Client: The target is a BRCT domain-containing protein from Candidatus Zambryskibacteria, possibly just one domain of it. Its sequence is: MARSIIDWFADKENKKLFARLLKQIHILPVQSRASDRGALMGKSFVLTGTLEGMSREEAKEKIRELGGKVHESVSKNTDYVIYGRDPGEKFDKAKKLEVRILNEKEFSNMLG

The starting binder is an antibody Fv: VH: EVQLVESGGGLVQPGGSLRLSCATSGYTGRYIIMHWMRQAPGKGLEWVAGIDPAINSISYADSVKGRFTISVDKSKNTLYLQMNSLRAEDTAVYYCARGATRGTRSLSGVFSVWGQGTLVTVSS VL: DIQMTQSPSSLSASVGDRVTITCRASQDISNLLNWYQQKPGKAPKLLIYYTDRLQSGVPSRFSGSGSGTDYTLTISSLQPEDFATYYCQQEYEDPLTFGAGTKVEIK

Predicted structure:
């Protein structure tokens, strides 16, 4: 294990790749689209029902890429419930707690 | 008490332009989801456009898309509807409305507060 | 677009009558259905949201029910001040759409 790691870093091409990665880390956090990636920072989401234009997993990935968190249950602290076709108990709970509900078009507009 | 006051209606020729304003005391509030509806004389209600800055959402009815622009000026607490290429079928009373607010939440598409309306007449 | 079909288009009833207005959506709208009252010369007023939730200040004689595509507004005992036109509205998807309205006339 330790020898394989040492061998990896001894490789000239791997050192070069690692150096480029370190430079990207310092550059990307400063210049990258951090504002875009953080657009949903501090926001919590629950998904329910079937989306037409993307899978539930695609939706989760897009939310996380923008700094949002996805939960499996609705609470008073949930910021948004995204609903698709045939939404179930999570949708009913969102309405009961008056948590903001977004349809797929509104969600897509939010993602930009 | 939240109040909405529309202005800017009037008589305009077909192909003309008009800008409606909706002054709101509640625009400085936490939830600012605003809509325009219209009602042709003797007819039912029609949704025209909506804006929700919190989720970067602007949407239009197909009948006005490309001709009308909804916008908000936060410094003046004012919602606008810019209407271009006006047609006779755009003749209506135009209402602004605000999405419902319950406690700390804004409910989209639930029109709890309406202005009194402003008449737009598109006629030769 | 989701079409909302209200019936009847108008009705006449006596004070004290039970009045029922129906609204049918062209597709399942998952109970995202609101009701408004509009009196002549006035802006609409929200009565009920989310199918059956009574707006603050609305008399308890108003109630809503339904699911899927079929929704109902009921006035349990019609009062003289209930003369108005009633509209349903779906908020399931854009464009937001209203029914054509039901005019309630007091005999």
């Amino acid at each position: 294990m330790a020898r394989s790691i040492i061998d990896w870093f001894a490789d000239k091409e791997n050192k070069k790749l690692f150096a480029r990665l370190l430079k990207q880390i310092h550059i990307l956090p400063v210049q990258s689209r951090a504002s875009d990636r953080g657009a949903l920072m501090g926001k919590s989401f629950v998904l329910t029902g079937t989306l037409e234009g993307m899978s539930r997993e695609e939706a989760k990935e897009k939310i996380r890429e923008l700094g949002g968190k996805v939960h499996e249950s609705v609470s008073k602290n949930t910021d948004y419930v995204i609903y698709g076709r045939d939404p179930g108990e999570k949708f009913d709970k969102a309405k009961k707690l008056e948590v903001r509900i977004l349809n797929e078009k509104e969600f897509s507009n939010m993602l930009g | 008490e939240v109040q909405l006051v529309e202005s800017g209606g009037g008589l305009v020729q077909p192909g003309g332009s008009l800008r409606l304003s909706c002054a709101t005391s509640g625009y400085t509030g936490r939830y600012i989801i605003m809509h325009w509806m219209r009602q042709a004389p003797g007819k039912g209600l029609e949704w025209v456009a909506g804006i929700d800055p919190a989720i970067n959402s602007i949407s239009y009815a197909d009948s006005v898309k490309g001709r009308f622009t909804i916008s908000v000026d936060k410094s003046k607490n004012t919602l606008y509807l810019q209407m271009n290429s006006l047609r006779a079928e755009d003749t209506a009373v135009y209402y602004c409305a605000r999405g419902a607010t319950r406690g700390t939440r804004s409910l989209s598409g639930v029109f709890s507060v309406w202005g009194q309306g402003t008449l737009v007449t598109v006629s030769s | 677009d989701i079409q909302m079909t209200q019936s009847p288009s108008s009705l006449s009833a006596s004070v004290g009558d039970r009045v029922t207005i129906t609204c049918r959506a062209s597709q399942d709208i998952s109970n995202l259905l609101n009701w408004y009252q509009q009196k002549p010369g006035k802006a609409p007023k929200l009565l009920i949201y989310y199918t059956d939730r009574l707006q603050s200040g609305v008399p308890s004689r108003f109630s809503g029910s339904g699911s899927g595509t079929d929704y109902t507004l009921t006035i349990s005992s019609l009062q003289p001040e209930d003369f108005a036109t009633y509209y349903c509205q779906q908020e399931y998807e854009d464009p937001l759409t209203f029914g054509a309205g039901t005019k309630v006339e007091i005999k």

Where does it sit?

Consultant: On a patch of helices, strands and loops, where the target's aromatic Tyr80, Tyr83 and Phe91 lie among the charged Lys95, Glu98, Arg100, Lys105 and Glu106. Binder residues are marked HC or LC for heavy or light chain, numbered sequentially along each; unmarked residues are the target's. All structures and binding outcomes here are predictions, untested by experiment.

Client: What does HC Ser57→Phe do in CDR-H2?

Consultant: It is predicted to strengthen binding. The serine hydrogen-bonds to Asn109, whereas the ring lies against Lys105, Glu106 and Asn109. HC Asn56 also gains a backbone hydrogen bond to Asn109. The broader packing apparently outweighs some losses elsewhere, including the bond from HC Ser108 to Arg100. This candidate becomes the working design.

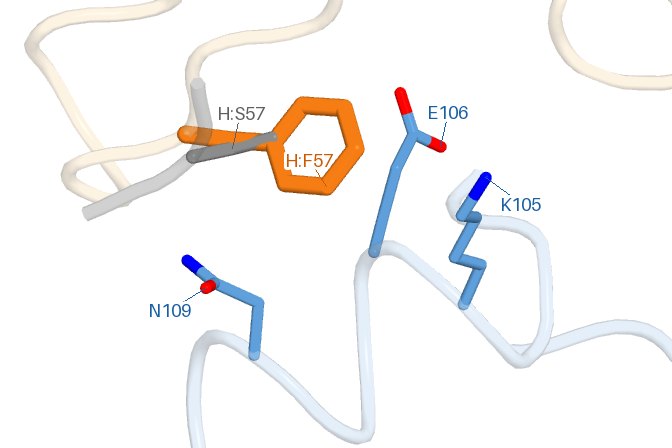
HC Ser57→Phe beside Lys105, Glu106 and Asn109, with the old side chain gray, the new one orange and target residues blue. Dashes in these pictures mark polar contacts in a single prediction; only those that persist from model to model count as bonds in the text.

Client: And LC Asp94→Glu, in CDR-L3?

Consultant: The modelled interface improves, so the replacement stays. The aspartate has no stable partner in the working design. Glutamate hydrogen-bonds to Asn103, makes a backbone hydrogen bond with Lys105 and rests against Glu106. Its extra reach seems worth approaching that like charge.

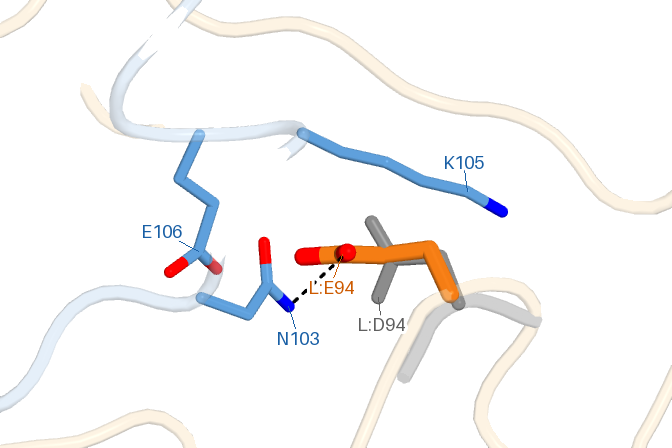
LC Asp94→Glu with target Asn103, Lys105 and Glu106.

Client: What about HC Phe57→Asn, HC Leu107→Trp and LC Tyr92→Asn together?

Consultant: That candidate scores far below the working design and is dropped. It removes the ring beside Asn109, enlarges the CDR-H3 residue touching Glu98, and removes the CDR-L3 ring lying against Tyr83. No reliable binding arrangement emerges, and the blame cannot be assigned to any one replacement.

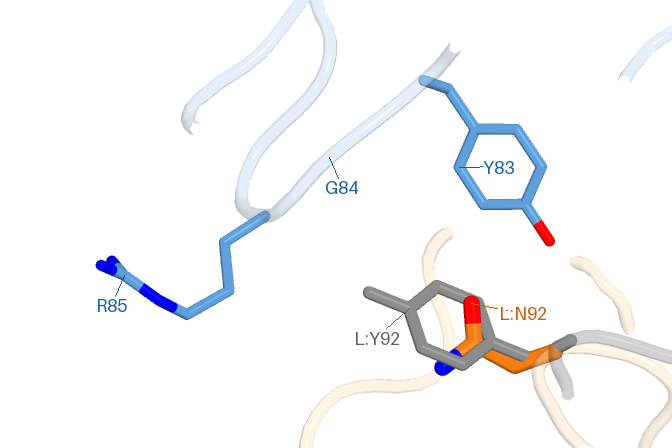
LC Tyr92→Asn with target Tyr83, Gly84 and Arg85.

Client: How does LC Ser30→Ile fare in CDR-L1?

Consultant: Predicted binding is essentially unchanged. Isoleucine keeps the contacts with Pro87 and Phe91 and the backbone hydrogen bond to Lys95, and also reaches Tyr83. That added nonpolar contact brings no clear benefit, so serine stays.

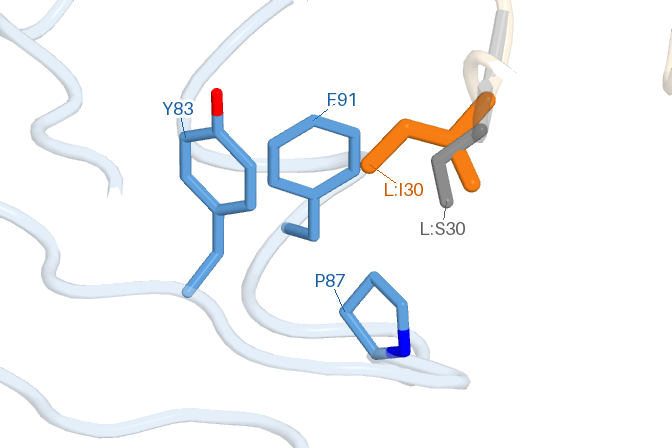
LC Ser30→Ile with target Tyr83, Pro87 and Phe91.

Client: What happens with HC Arg105→Gly, in CDR-H3?

Consultant: The modelled interaction gets much weaker, so arginine remains. It only grazes Lys76 and Thr78, yet with glycine the binder shifts, leaving this position brushing Tyr83, Lys95 and Ile101. HC Leu107 and LC Tyr49 lose Glu98, and LC Ser30 loses its bond to Lys95. Glycine's flexibility may unsettle a loop that positions other contacts.

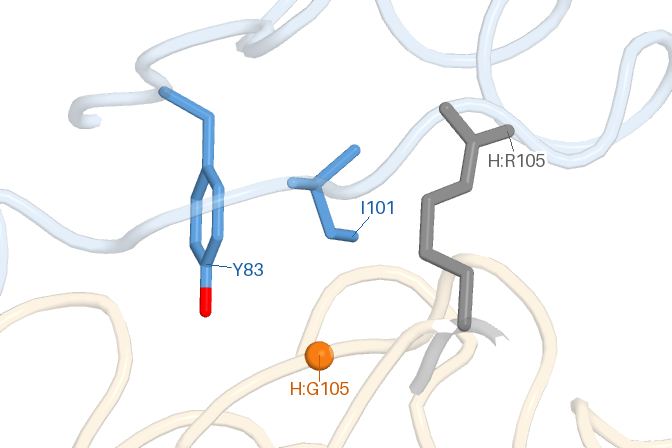
HC Arg105→Gly with target Tyr83 and Ile101, the old binder overlaid on the new pose.

Client: And HC Asp52→Ser, in CDR-H2?

Consultant: It is predicted to weaken binding greatly. Aspartate forms a salt bridge with Arg100, which neutral serine cannot reproduce, and the candidate cannot be placed with confidence. That charge pair probably anchors the loop, and it is kept.

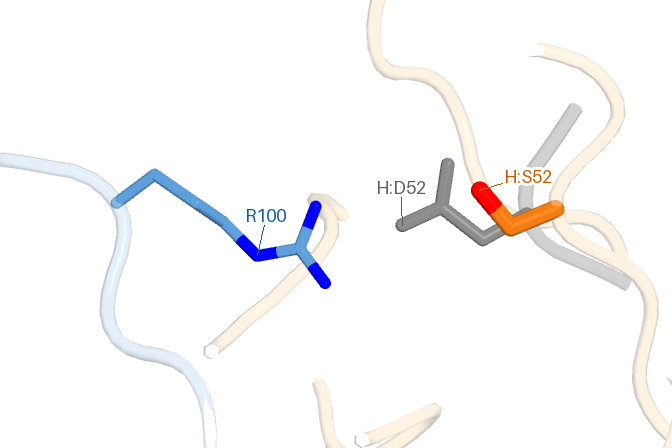
HC Asp52→Ser with target Arg100, the variant overlaid on the earlier pose.

Client: What does LC Arg53→Glu do in CDR-L2?

Consultant: The modelled interface deteriorates. Arginine donates a hydrogen bond to the backbone of Lys95, while glutamate finds no lasting contact. It cannot act as that donor, and its charge may sit poorly near Glu98. Arginine stays.

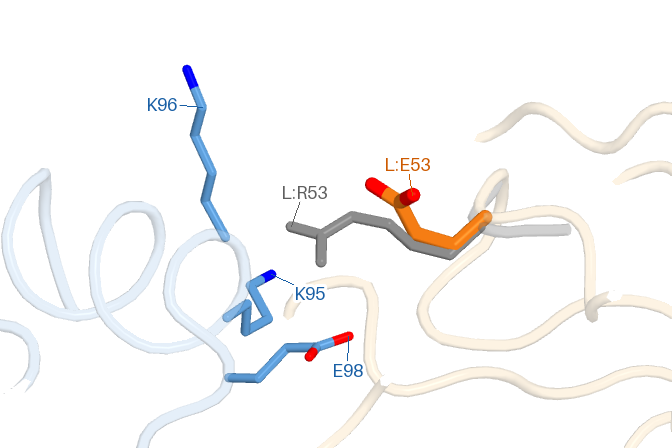
LC Arg53→Glu with target Lys95, Lys96 and Glu98.

Client: How about HC Gly109→Arg, in CDR-H3?

Consultant: The modelled interaction gets stronger. Glycine makes no consistent contact, but arginine hydrogen-bonds to Tyr83 and forms a salt bridge with Glu106. Reaching these polar partners plausibly explains the gain, and the replacement joins the working design.

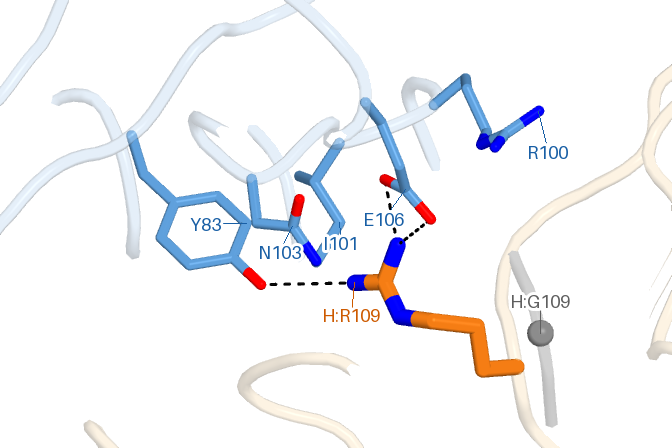
HC Gly109→Arg with target Tyr83, Arg100, Ile101, Asn103 and Glu106.

Client: And HC Phe57→Leu?

Consultant: It scores far below the working design. Leucine touches Asn109 but gives up Lys105 and Glu106. HC Arg109 also loses its bond to Tyr83, and LC Glu94 loses its bond to Asn103 and its packing against Glu106. Hydrophobicity alone seems insufficient here, so the broad, flat ring is retained.

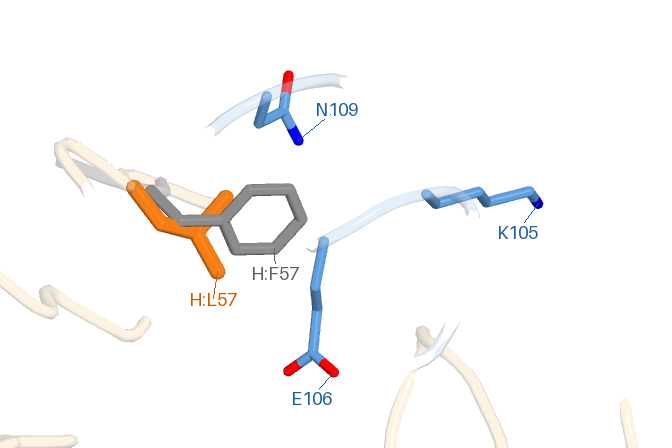
HC Phe57→Leu with target Lys105, Glu106 and Asn109.

Client: What does LC Ser30→Ile do with HC Arg109 present?

Consultant: It scores about level with the working design. Isoleucine again adds Tyr83 to the serine's existing contacts without a clear advantage, and is not adopted here.

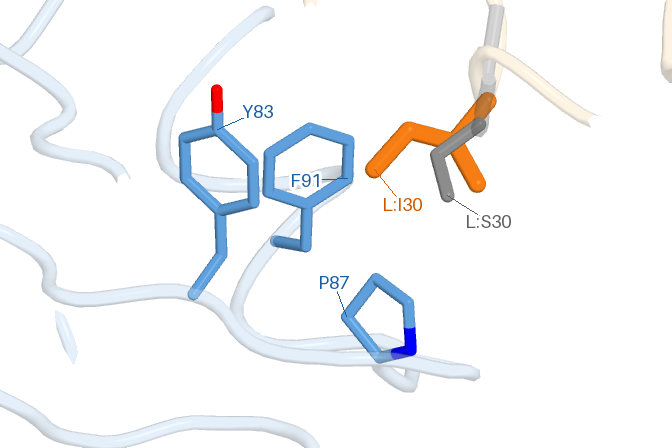
LC Ser30→Ile beside target Tyr83, Pro87 and Phe91.

Client: What about HC Ala54→Asp, in CDR-H2?

Consultant: The modelled interface is about as good as before. Alanine has no regular partner, while aspartate gains a hydrogen bond to Tyr80 and a salt bridge with Arg100. These contacts do not explain the flat result, though the cost of stripping water from a charge might offset them. Alanine stays.

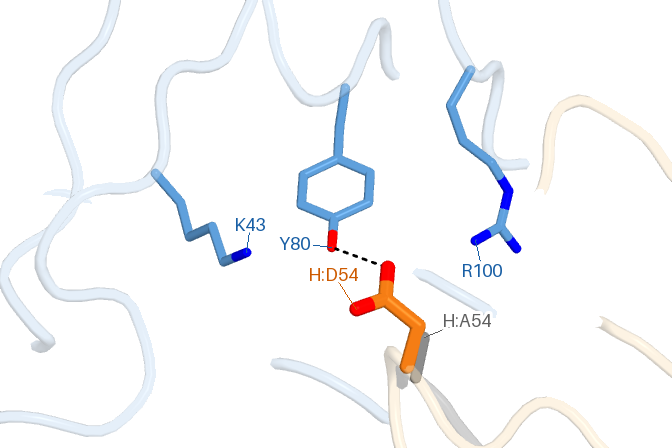
HC Ala54→Asp with target Lys43, Tyr80 and Arg100.

Client: And HC Thr104→Lys, in CDR-H3?

Consultant: Predicted binding hardly moves. Neither side chain engages the target persistently, and the working design keeps threonine.

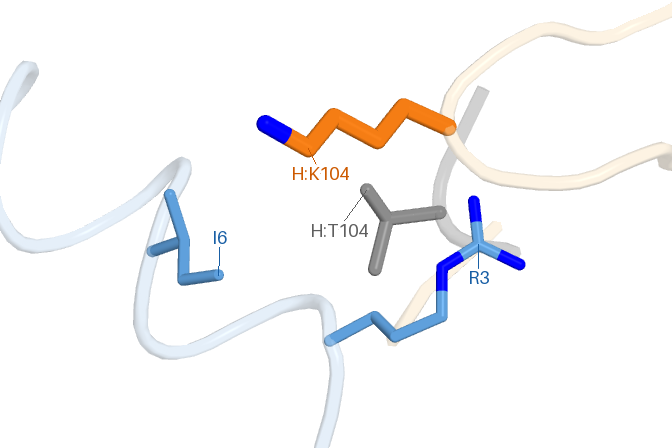
HC Thr104→Lys with target Arg3 and Ile6, the old binder overlaid on the new pose.

Client: How does HC Arg109→His compare?

Consultant: The modelled interaction is about equally strong. Histidine trades the Glu106 salt bridge and the Tyr83 bond for a hydrogen bond to Glu106. Elsewhere, HC Leu107 gains Val99, while HC Arg102 loses a salt bridge with Glu98 and LC Ser30 loses Phe91. A polar link to Glu106 may matter more than a full charge. Arginine is carried forward.

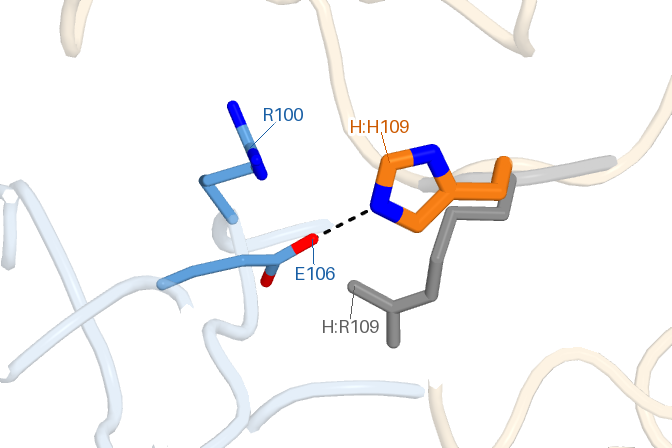
HC Arg109→His with target Arg100 and Glu106, the old binder overlaid on the new pose.

Client: What happens with HC Ile55→Phe, in CDR-H2?

Consultant: The modelled interface deteriorates sharply. Isoleucine nestles among Tyr80, Leu102, Glu106 and Met110, whereas the phenylalanine candidate has no dependable placement. The ring is probably too large or the wrong shape for this mostly nonpolar spot, so isoleucine remains.

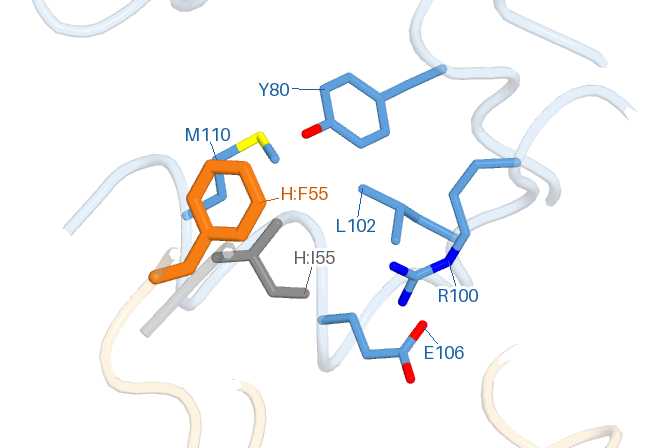
HC Ile55→Phe with target Tyr80, Arg100, Leu102, Glu106 and Met110, the variant overlaid on the earlier pose.

Client: And HC Pro53→Leu, HC Thr104→Lys and LC Ser30→Ile together?

Consultant: The combination is predicted to strengthen binding, and all three are kept. HC Lys104 now lies against Asn77 and Asp79, forming a salt bridge with the latter. LC Ile30 adds Tyr83 but loses the backbone bond to Lys95. HC Ser106 gains a backbone-to-backbone hydrogen bond with Glu98 and contact with Arg100, while HC Arg102 loses its Glu98 salt bridge.

HC position 53, in CDR-H2, holds no stable target contact before or after. Since the other two replacements are neutral alone, removing proline may let the loops settle differently, but no candidate isolates that effect.

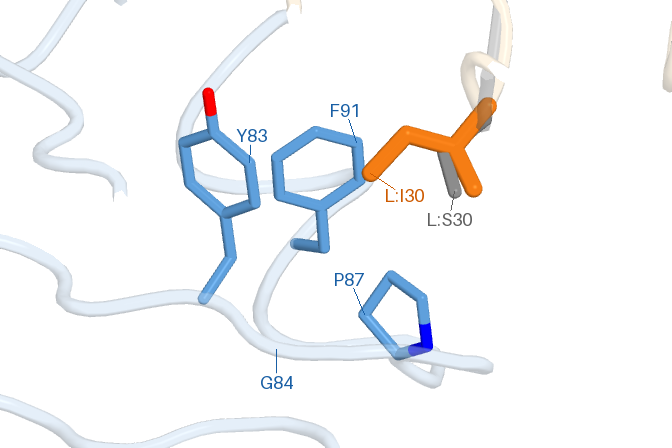
LC Ser30→Ile with target Tyr83, Gly84, Pro87 and Phe91.

Client: Which design comes out best overall?

Consultant: That one, which scores far above the start and has a confidently predicted interface. It carries HC Leu53, HC Phe57, HC Lys104, HC Arg109, LC Ile30 and LC Glu94. Its sequence is: VH: EVQLVESGGGLVQPGGSLRLSCATSGYTGRYIIMHWMRQAPGKGLEWVAGIDLAINFISYADSVKGRFTISVDKSKNTLYLQMNSLRAEDTAVYYCARGATRGKRSLSRVFSVWGQGTLVTVSS VL: DIQMTQSPSSLSASVGDRVTITCRASQDIINLLNWYQQKPGKAPKLLIYYTDRLQSGVPSRFSGSGSGTDYTLTISSLQPEDFATYYCQQEYEEPLTFGAGTKVEIK

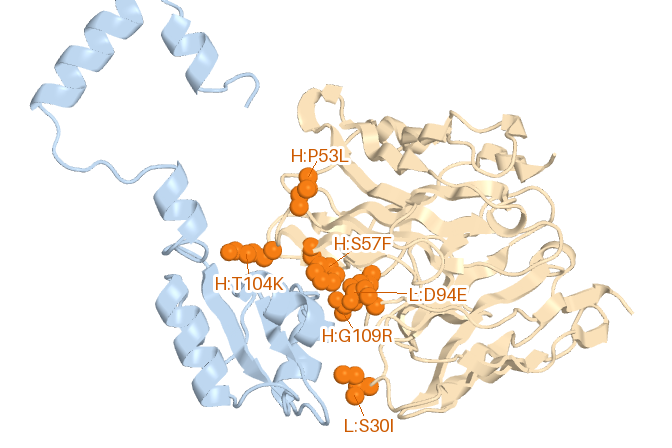
The whole final complex, with the target pale blue, the binder pale orange and side chains that differ from the start as orange spheres.

Client: So what does this target want from a binder?

Consultant: In CDR-H2, the predictions favor an acid at HC 52 facing Arg100, a compact hydrophobic side chain at HC 55, and an aromatic ring at HC 57 against Glu106 and Asn109. In CDR-H3, they favor a hydrogen-bond donor at HC 109 that reaches Glu106, either arginine or histidine.

On the light chain, they favor arginine at LC 53 near Lys95 and Glu98, and glutamate's reach at LC 94 toward Asn103. LC Leu32 and LC Tyr92 cover Tyr83, though neither is varied alone. Lysine at HC 104 and isoleucine at LC 30 are favored only as part of the set with HC Leu53.

The predictions argue against neutralizing HC 52, placing a ring at HC 55, shrinking HC 57, putting glycine at HC 105 or reversing the charge at LC 53.